Engineer: The target is a DoxX family membrane protein from Mycobacteriales: MLSRLSPRQLARALAGMLLTIGTLHFVAPKPFDEIIPEEIPADPRMLTYASGVAEVALGVGLLVPATRKPSAALAAALFVAVYPANINMVRLWWHKPAIYKAIALGRLPLQFPMIAAAIKVFRAS

The starting design is a 73-residue minibinder: EEEEEEEMMAMMLLANLGAYLVYVLAVDDDDDDGDDGDDDEEAEEDIAFLAFIVKYQDLSMMAVYLALQEEEQ

Backbone model:
């Protein structure tokens, strides 16, 4: 899984992903606000914008060899940190039509390849 | 109503641009001589998988947006 990419290629691909998703937080913040668990004691909009800034910054950091290693570590931590929101989305949508449930459930396994990719980049940098 | 359509269009455009960006960044590696017809078909599968993840994330946020519209109607 992702073993055919060099660490440099993987870092650049992850950077593209983070820059894109981070930008999405600013283009359409409302859906990101909605999946943040109420149990988190912070303003959802501020969390959305903060994570967007973090994701863009980490994407840039992955493109720069000098900052790639710490950026990869922080990216892995970020991917783990968003799991509560992904789980909350499943909880919120459990009673919706099947297509909505499938979308929410599909997000959970896709986080594992992203975490693994970030760890690979961290170890190789 | 028209604002919602513009935001959905922007999300769709960003999904496609993001997938393209992932592909371009992963392929455009200067350590290789880049212009020989290489045989990295398996590497392209890994790149395509990552590009798919980007589109999936965007799609899921579009689905949240649609769900919000249904509640407000």
């Amino acid at each position: 899984m992702l073993s055919r990419l060099s660490p440099r290629q993987l870092a650049r691909a992850l950077a593209g992903m983070l820059l894109t998703i981070g930008t999405l937080h600013f283009v359409a913040p409302k859906p990101f606000d909605e999946i943040i668990p109420e149990e988190i004691p912070a303003d959802p909009r501020m969390l959305t914008y903060a994570s967007g800034v973090a994701e863009v910054a980490l994407g840039v950091g992955l493109l720069v060899p000098a900052t790639r290693k710490p950026s990869a570590a922080l990216a892995a931590a970020l991917f783990v940190a968003v799991y509560p929101a992904n789980i909350n989305m499943v909880r919120l949508w459990w009673h919706k039509p099947a297509i909505y449930k499938a979308i929410a459930l599909g997000r959970l396994p896709l986080q594992f390849p992203m975490i693994a990719a970030a760890i690979k980049v961290f170890r190789a940098s | 109503e028209e604002e919602e359509e513009e935001e959905m269009m922007a999300m769709m455009l960003l999904a496609n641009l993001g997938a393209y960006l992932v592909y371009v960044l992963a392929v455009d590696d200067d350590d290789d001589d880049g212009d020989d017809g290489d045989d990295d078909e398996e590497a392209e599968e890994d790149i395509a998988f990552l590009a798919f993840i980007v589109k999936y994330q965007d799609l899921s946020m579009m689905a949240v947006y649609l769900a919000l519209q249904e509640e407000e109607q």

How does it sit?

Analyst: All structures and outcomes here are computed predictions, not measurements, and real binding may differ. The binder lays two helices, joined by an acidic loop, against a largely hydrophobic surface. Its first helix runs along the target from Ala28 to Gln9, and the loop meets target Arg8. Its second helix starts by target Arg4, crosses Met17 and Arg107, and ends near Trp93 and Tyr100.

Engineer: What does p.Met11Val + p.Ile53Leu do to the binder?

Analyst: That design is predicted to bind more weakly. In the first helix, the shorter Val11 keeps target Leu24 but no longer reaches Ala28. In the second, Leu53 keeps target Met17 and Met114 and adds Leu110. Lost reach or altered shape could be responsible. The start remains the working design.

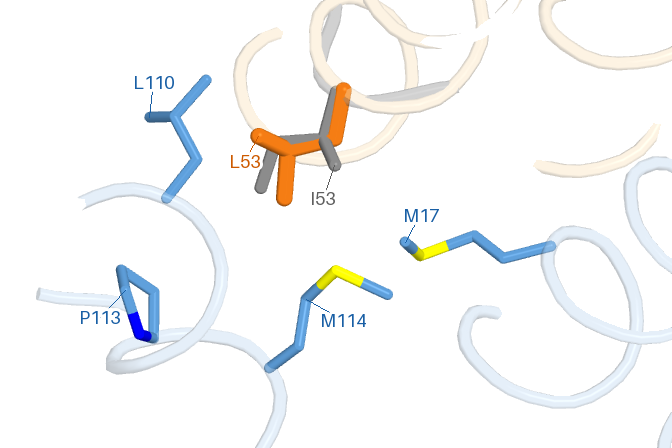
The p.Ile53Leu site, with the old side chain gray, the new one orange, and target Met17, Leu110, Pro113 and Met114 blue. Here and below, any dashes link polar atoms that lie close in one sampled model; the text counts only contacts that most of the models share.

Engineer: And p.Asp31Pro + p.Tyr56Ala + p.Ala67Lys?

Analyst: The modelled interaction gets much weaker, with no reliable placement of the binder. Its Tyr56 lay against target Ile103, Gly106, Arg107 and Leu110 and hydrogen-bonded to the backbone there, which alanine's methyl cannot reproduce. Binder Asp31 and Ala67 only grazed the target, making the lost ring the likeliest cause.

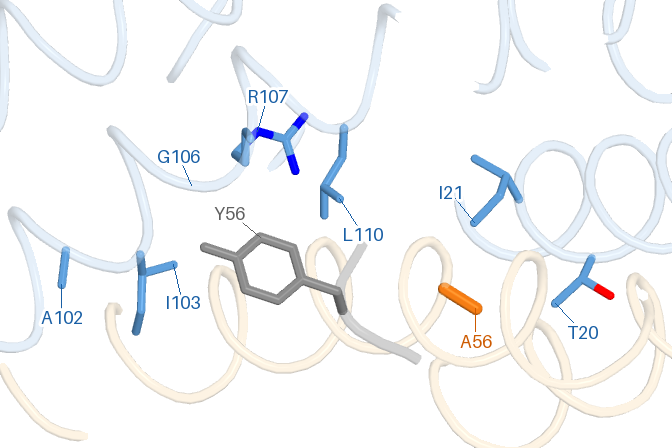
Here p.Tyr56Ala is laid onto the earlier pose, beside target Ile103, Gly106, Arg107 and Leu110.

Engineer: How about p.Gln57Glu + p.Glu70Phe?

Analyst: The pair is predicted to be neutral and is not kept. Binder residue 57 trades its hydrogen bond with target Arg107 for a salt bridge, while residue 70 loses its hydrogen bond to target Tyr100. The effects may cancel, or both may be small.

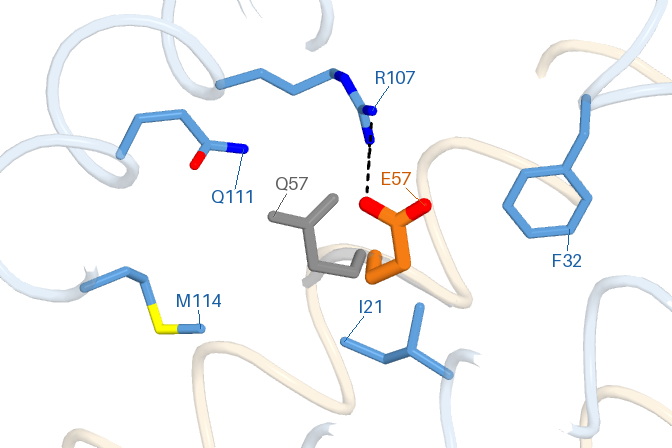
A view of p.Gln57Glu with target Ile21, Arg107 and Gln111.

Engineer: What comes of p.Leu14Lys + p.Glu42Tyr + p.Leu50Gly?

Analyst: It is predicted to be very harmful, leaving the pose uncertain. Binder Leu14 covered target Thr20, Thr23 and Leu24, Glu42 paired with target Arg4, and Leu50 touched target Leu2 and Met17. The replacements put charge on a nonpolar contact, remove a salt bridge and place flexible glycine in a helix. Any could be costly.

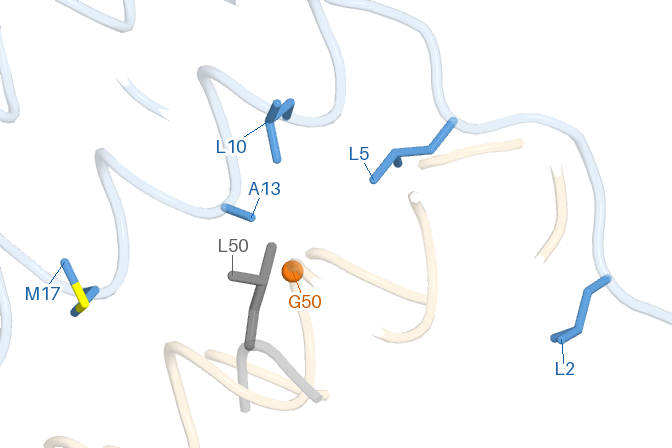
The p.Leu50Gly site near target Leu2, Leu5 and Met17.

Engineer: What about p.Ile47Pro + p.Glu70Val?

Analyst: This is predicted to weaken binding greatly, and no dependable complex emerges. Binder Ile47 rested on target Leu5, and proline, lacking a backbone amide hydrogen, probably disrupts the second helix. Losing the bond from Glu70 to target Tyr100 seems less serious, since the neutral design lost it too.

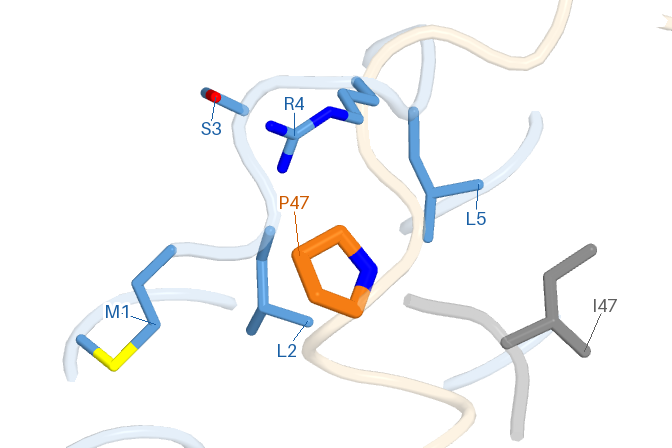
The earlier pose with p.Ile47Pro overlaid, near target Leu2, Arg4 and Leu5.

Engineer: And p.Gly18Leu + p.Asp58Arg + p.Met61Leu?

Analyst: The combination is predicted to be strongly deleterious, and its new contacts cannot be read reliably. Binder Gly18 sat close to target Thr20, where leucine may not fit. Asp58 lay on target Leu24, and Met61 reached target Leu24, Pro31, Phe32 and Ile35. Bulky arginine and branched leucine could add to the crowding.

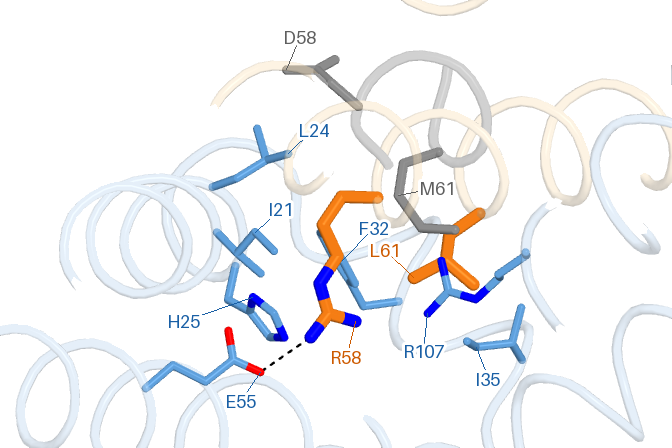
Replacements p.Asp58Arg + p.Met61Leu among target Leu24, Phe32, Ile35 and Arg107.

Engineer: How does p.Leu25Gln + p.Ile53Val fare?

Analyst: It is predicted to bind far more weakly, without a settled pose. Binder Leu25 leaned on target Arg12 and Leu63, and Ile53 on target Met17 and Met114. Glutamine is more polar and valine shorter, so both helices plausibly lose hydrophobic contact.

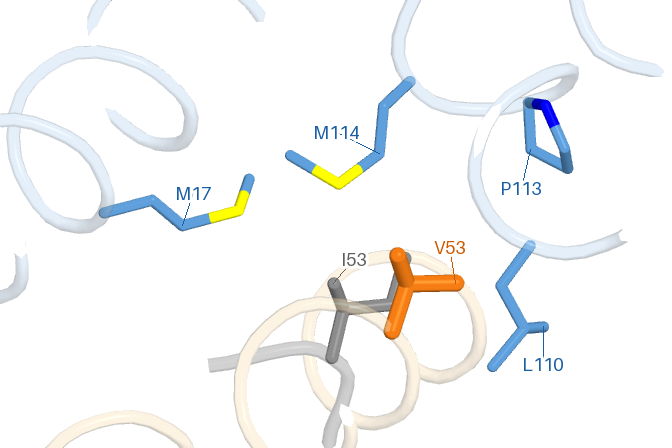
A view of p.Ile53Val facing target Met17, Leu110, Pro113 and Met114.

Engineer: What happens with p.Asp46Tyr + p.Ile53Arg?

Analyst: The modelled interaction gets far weaker, and the binder's position becomes unclear. Its Asp46 hydrogen-bonded to the backbone of target Arg4, an arrangement tyrosine may be too large to keep. Arg53 would bring charge between target Met17 and Met114. Either could explain the result.

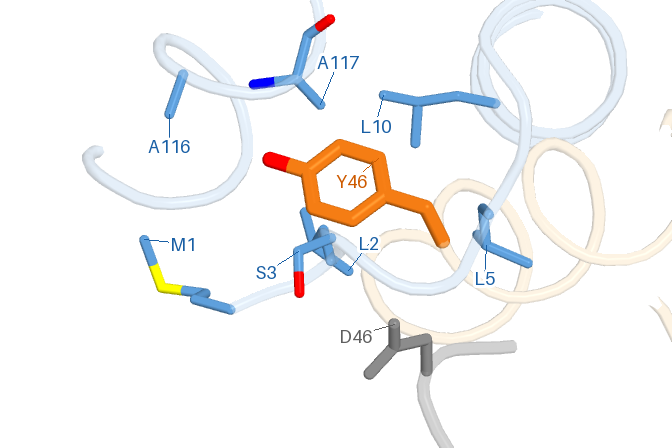
Here p.Asp46Tyr is superimposed on the earlier pose, by target Leu2, Ser3 and Leu5.

Engineer: And p.Asp46Gln + p.Asp58Ala?

Analyst: That design is predicted to bind more tightly. Binder Gln46 keeps the backbone bond to target Arg4 and adds one to Ser3, consistent with a longer side chain that can both donate and accept. Ala58 makes less contact with target Leu24 but removes a charge from nonpolar surroundings. Either may help, and both enter the working design.

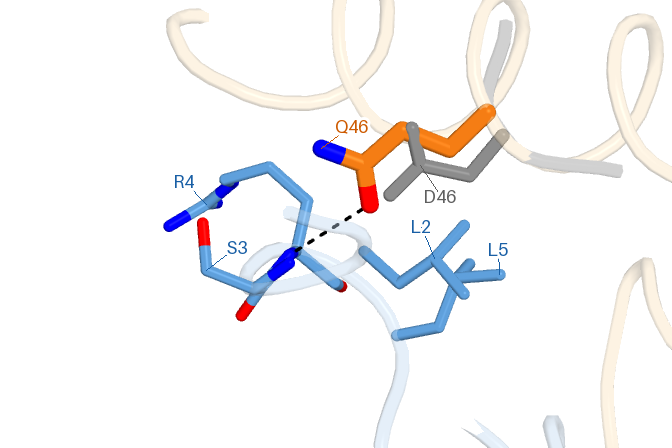
The p.Asp46Gln site beside target Leu2, Ser3, Arg4 and Leu5.

Engineer: What about p.Leu14Ile + p.Leu68Ile?

Analyst: The pair is predicted to be beneficial and is carried forward. Binder Ile14 keeps target Leu24, leaves Thr20 and Thr23, and picks up Val27. Ile68 touches target Lys30 and Glu34 just as leucine did. Isoleucine's shape may fit better, but the contacts do not clearly explain the gain.

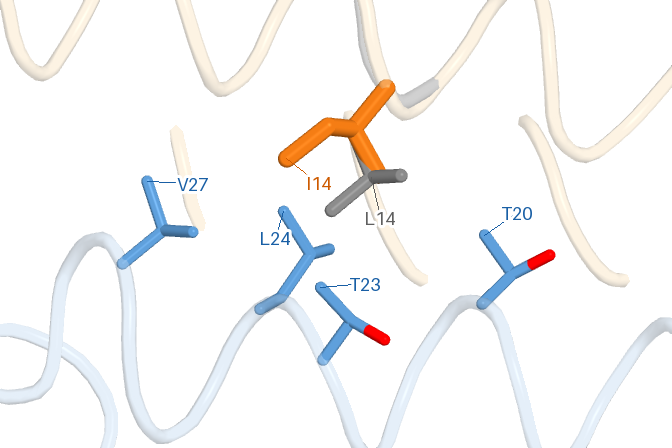
A view of p.Leu14Ile with target Thr20, Thr23, Leu24 and Val27.

Engineer: How does p.Glu7Val + p.Ala10Leu + p.Val54Asn fare?

Analyst: The modelled interaction gets stronger, and all three join the working design. Binder Leu10 rests on target Val27, which alanine scarcely reached, while Val7 only skims that area. Asn54 gives up target Ile21 but stays against Met17 and Thr20, now hydrogen-bonding to the threonine. Both the added packing and the polar match could contribute.

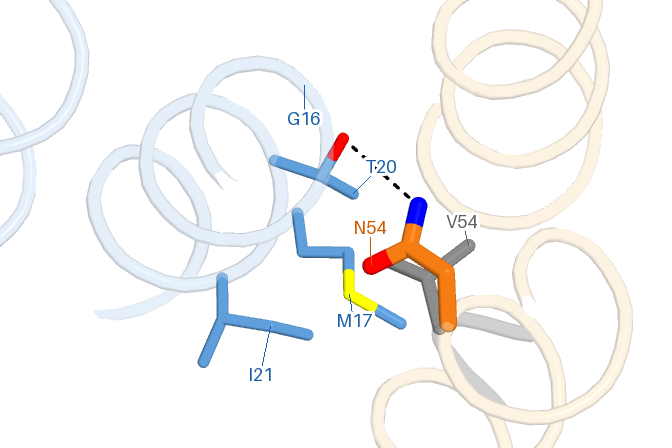
The p.Val54Asn site facing target Gly16, Met17, Thr20 and Ile21.

Engineer: And p.Glu4Asp + p.Val64His?

Analyst: This is predicted to weaken binding, so it is dropped. Binder residue 4 makes no lasting target contact in either form. Val64 nestled among target Pro31, Glu34, Ile35, Met89 and Trp93. Histidine gains a hydrogen bond to Trp93 but loses Glu34 and Ile35, suggesting that this pocket prefers a compact nonpolar group.

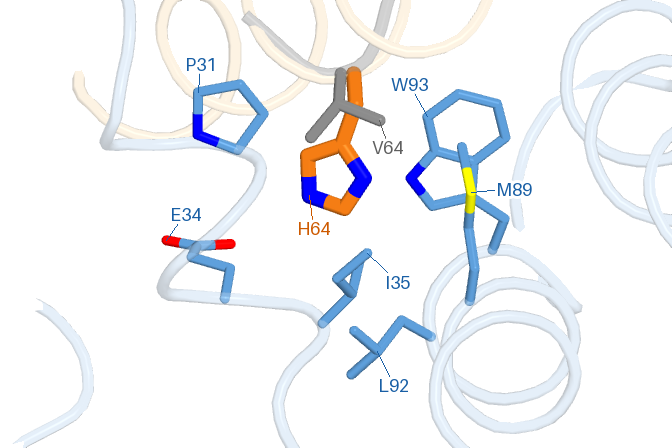
Replacement p.Val64His amid target Pro31, Glu34, Ile35, Met89 and Trp93.

Engineer: What does p.Ser60Thr + p.Ala67Ile do?

Analyst: It is predicted to be harmful. Binder Ser60 hydrogen-bonded to target Arg107, and threonine loses that bond while adding contact with target Met89 and Ile103. Ile67 reaches target Trp93, Lys96 and Tyr100 more fully than alanine did. The extra packing apparently fails to make up for the lost bond.

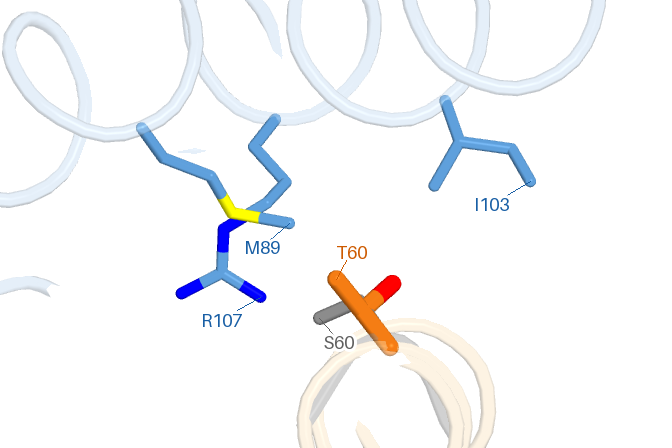
The p.Ser60Thr site with target Met89, Ile103 and Arg107.

Engineer: And p.Asp29Thr + p.Ser60Thr?

Analyst: That design is predicted to bind much more weakly. Binder Thr60 again lacks the bond to target Arg107. In the loop, Thr29 touches target Gln9 but forfeits the salt bridge to Arg8, and binder Asp28 loses its bridge to target Arg12. Lost charge pairing probably deepens the drop.

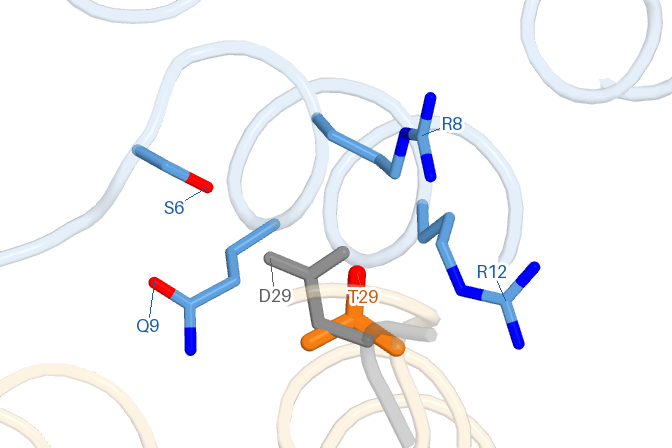
A view of p.Asp29Thr near target Arg8, Gln9 and Arg12.

Engineer: What about p.Asn16Asp + p.Ser60Thr?

Analyst: The pair is predicted to be deleterious. Neither Asn16 nor Asp16 in the binder engages the target consistently, and Thr60 once more loses the bond to target Arg107. This points more directly at threonine, whose extra methyl may misalign the hydroxyl, although it never appears alone.

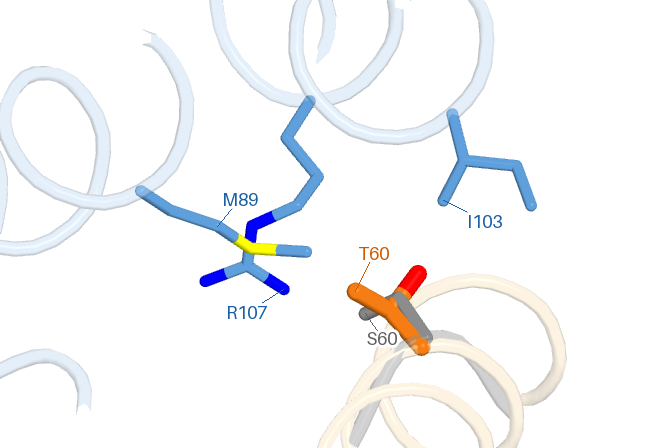
Target Met89, Ile103 and Arg107 around p.Ser60Thr.

Engineer: How does p.Leu50Arg + p.Glu70Asp fare?

Analyst: It is predicted to weaken binding sharply, with no trustworthy pose. Binder Leu50 sat against target Leu2, in a hydrophobic patch that is probably a poor home for arginine. The shorter Asp70 might miss target Tyr100, but that seems the lesser change.

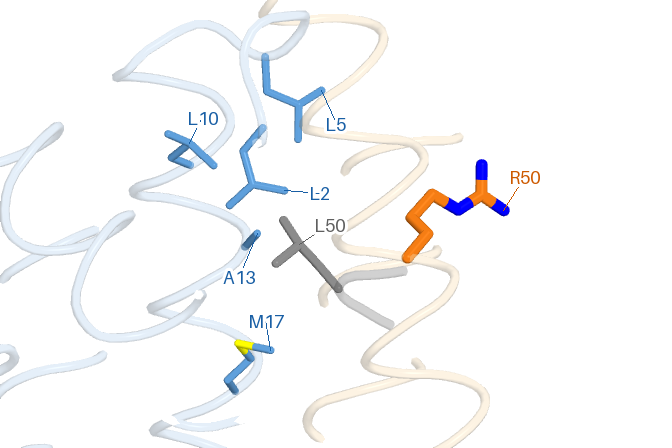
The earlier pose with p.Leu50Arg overlaid, near target Leu2, Leu5 and Met17.

Engineer: And p.Gln46Ile + p.Glu72Gln?

Analyst: The modelled interaction gets much weaker. Binder Ile46 touches target Met1, Arg4 and Leu5, but its side chain cannot hydrogen-bond to the backbone of Ser3 and Arg4. Gln72 loses the salt bridge to target Lys30, and binder Asp28 loses its bonds to target Arg12. These polar losses may share the blame.

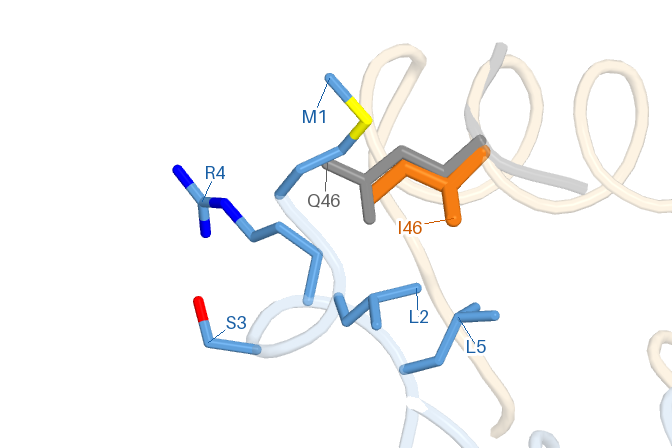
The p.Gln46Ile site beside target Met1, Ser3, Arg4 and Leu5.

Engineer: What comes of p.Leu10Lys + p.Glu42Arg?

Analyst: It is predicted to be very harmful, and the binder cannot be placed with confidence. Its Leu10 covered target Val27, and Glu42 formed a salt bridge with target Arg4. Lysine would put charge on the nonpolar contact, and arginine would probably turn attraction into repulsion. The working design stays.

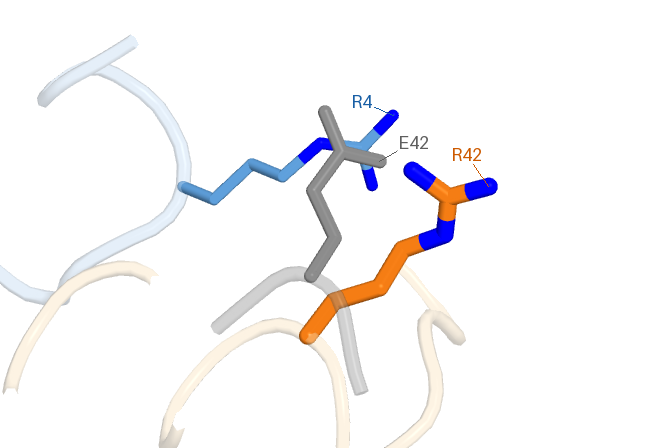
A view of p.Glu42Arg with target Arg4.

Engineer: Which design is best overall?

Analyst: It carries p.Glu7Val + p.Ala10Leu + p.Leu14Ile + p.Asp46Gln + p.Val54Asn + p.Asp58Ala + p.Leu68Ile. It is predicted to bind far more tightly than the start, with a confidently modelled interface.

Its sequence is: EEEEEEVMMLMMLIANLGAYLVYVLAVDDDDDDGDDGDDDEEAEEQIAFLAFINKYQALSMMAVYLAIQEEEQ

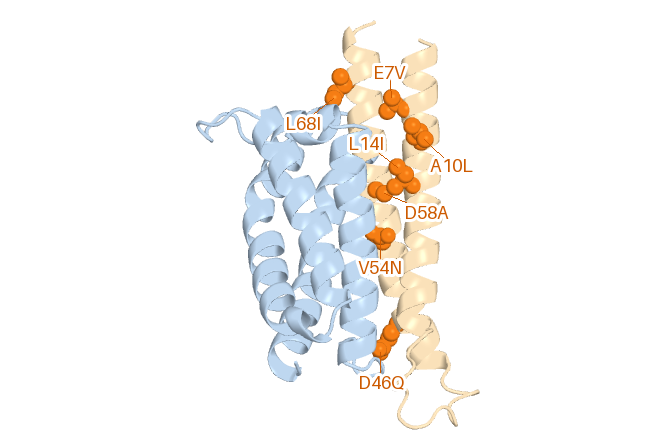
The whole final complex, with the target pale blue, the binder pale orange, and side chains that differ from the start as orange spheres.

Engineer: So what does this target want from a binder?

Analyst: Every replacement comes with others, so preferences at single positions are inferences. The predictions favor nonpolar side chains along both binder helices: Leu10, Met11 and Ile14 over target Leu24, Val27 and Ala28; Ile47 and Leu50 by target Leu5 and Leu2; Ile53 between target Met17 and Met114; and Met61 and a compact Val64 around target Pro31 and Ile35. They also favor the large ring of binder Tyr56 against the target helix bearing Gly106.

Polar groups are favored where they have a partner: binder Gln46 at the backbone of target Ser3 and Arg4, Asn54 at target Thr20, and Gln57 and a small Ser60 at target Arg107. Acidic binder residues 28, 29 and 42 complement target Arg12, Arg8 and Arg4.

The predictions disfavor designs that put positive charge on the hydrophobic face or opposite those arginines, place proline or glycine in the second helix, crowd binder Gly18, or trade the hydrogen bonds at binder positions 46 and 60 for nonpolar contact.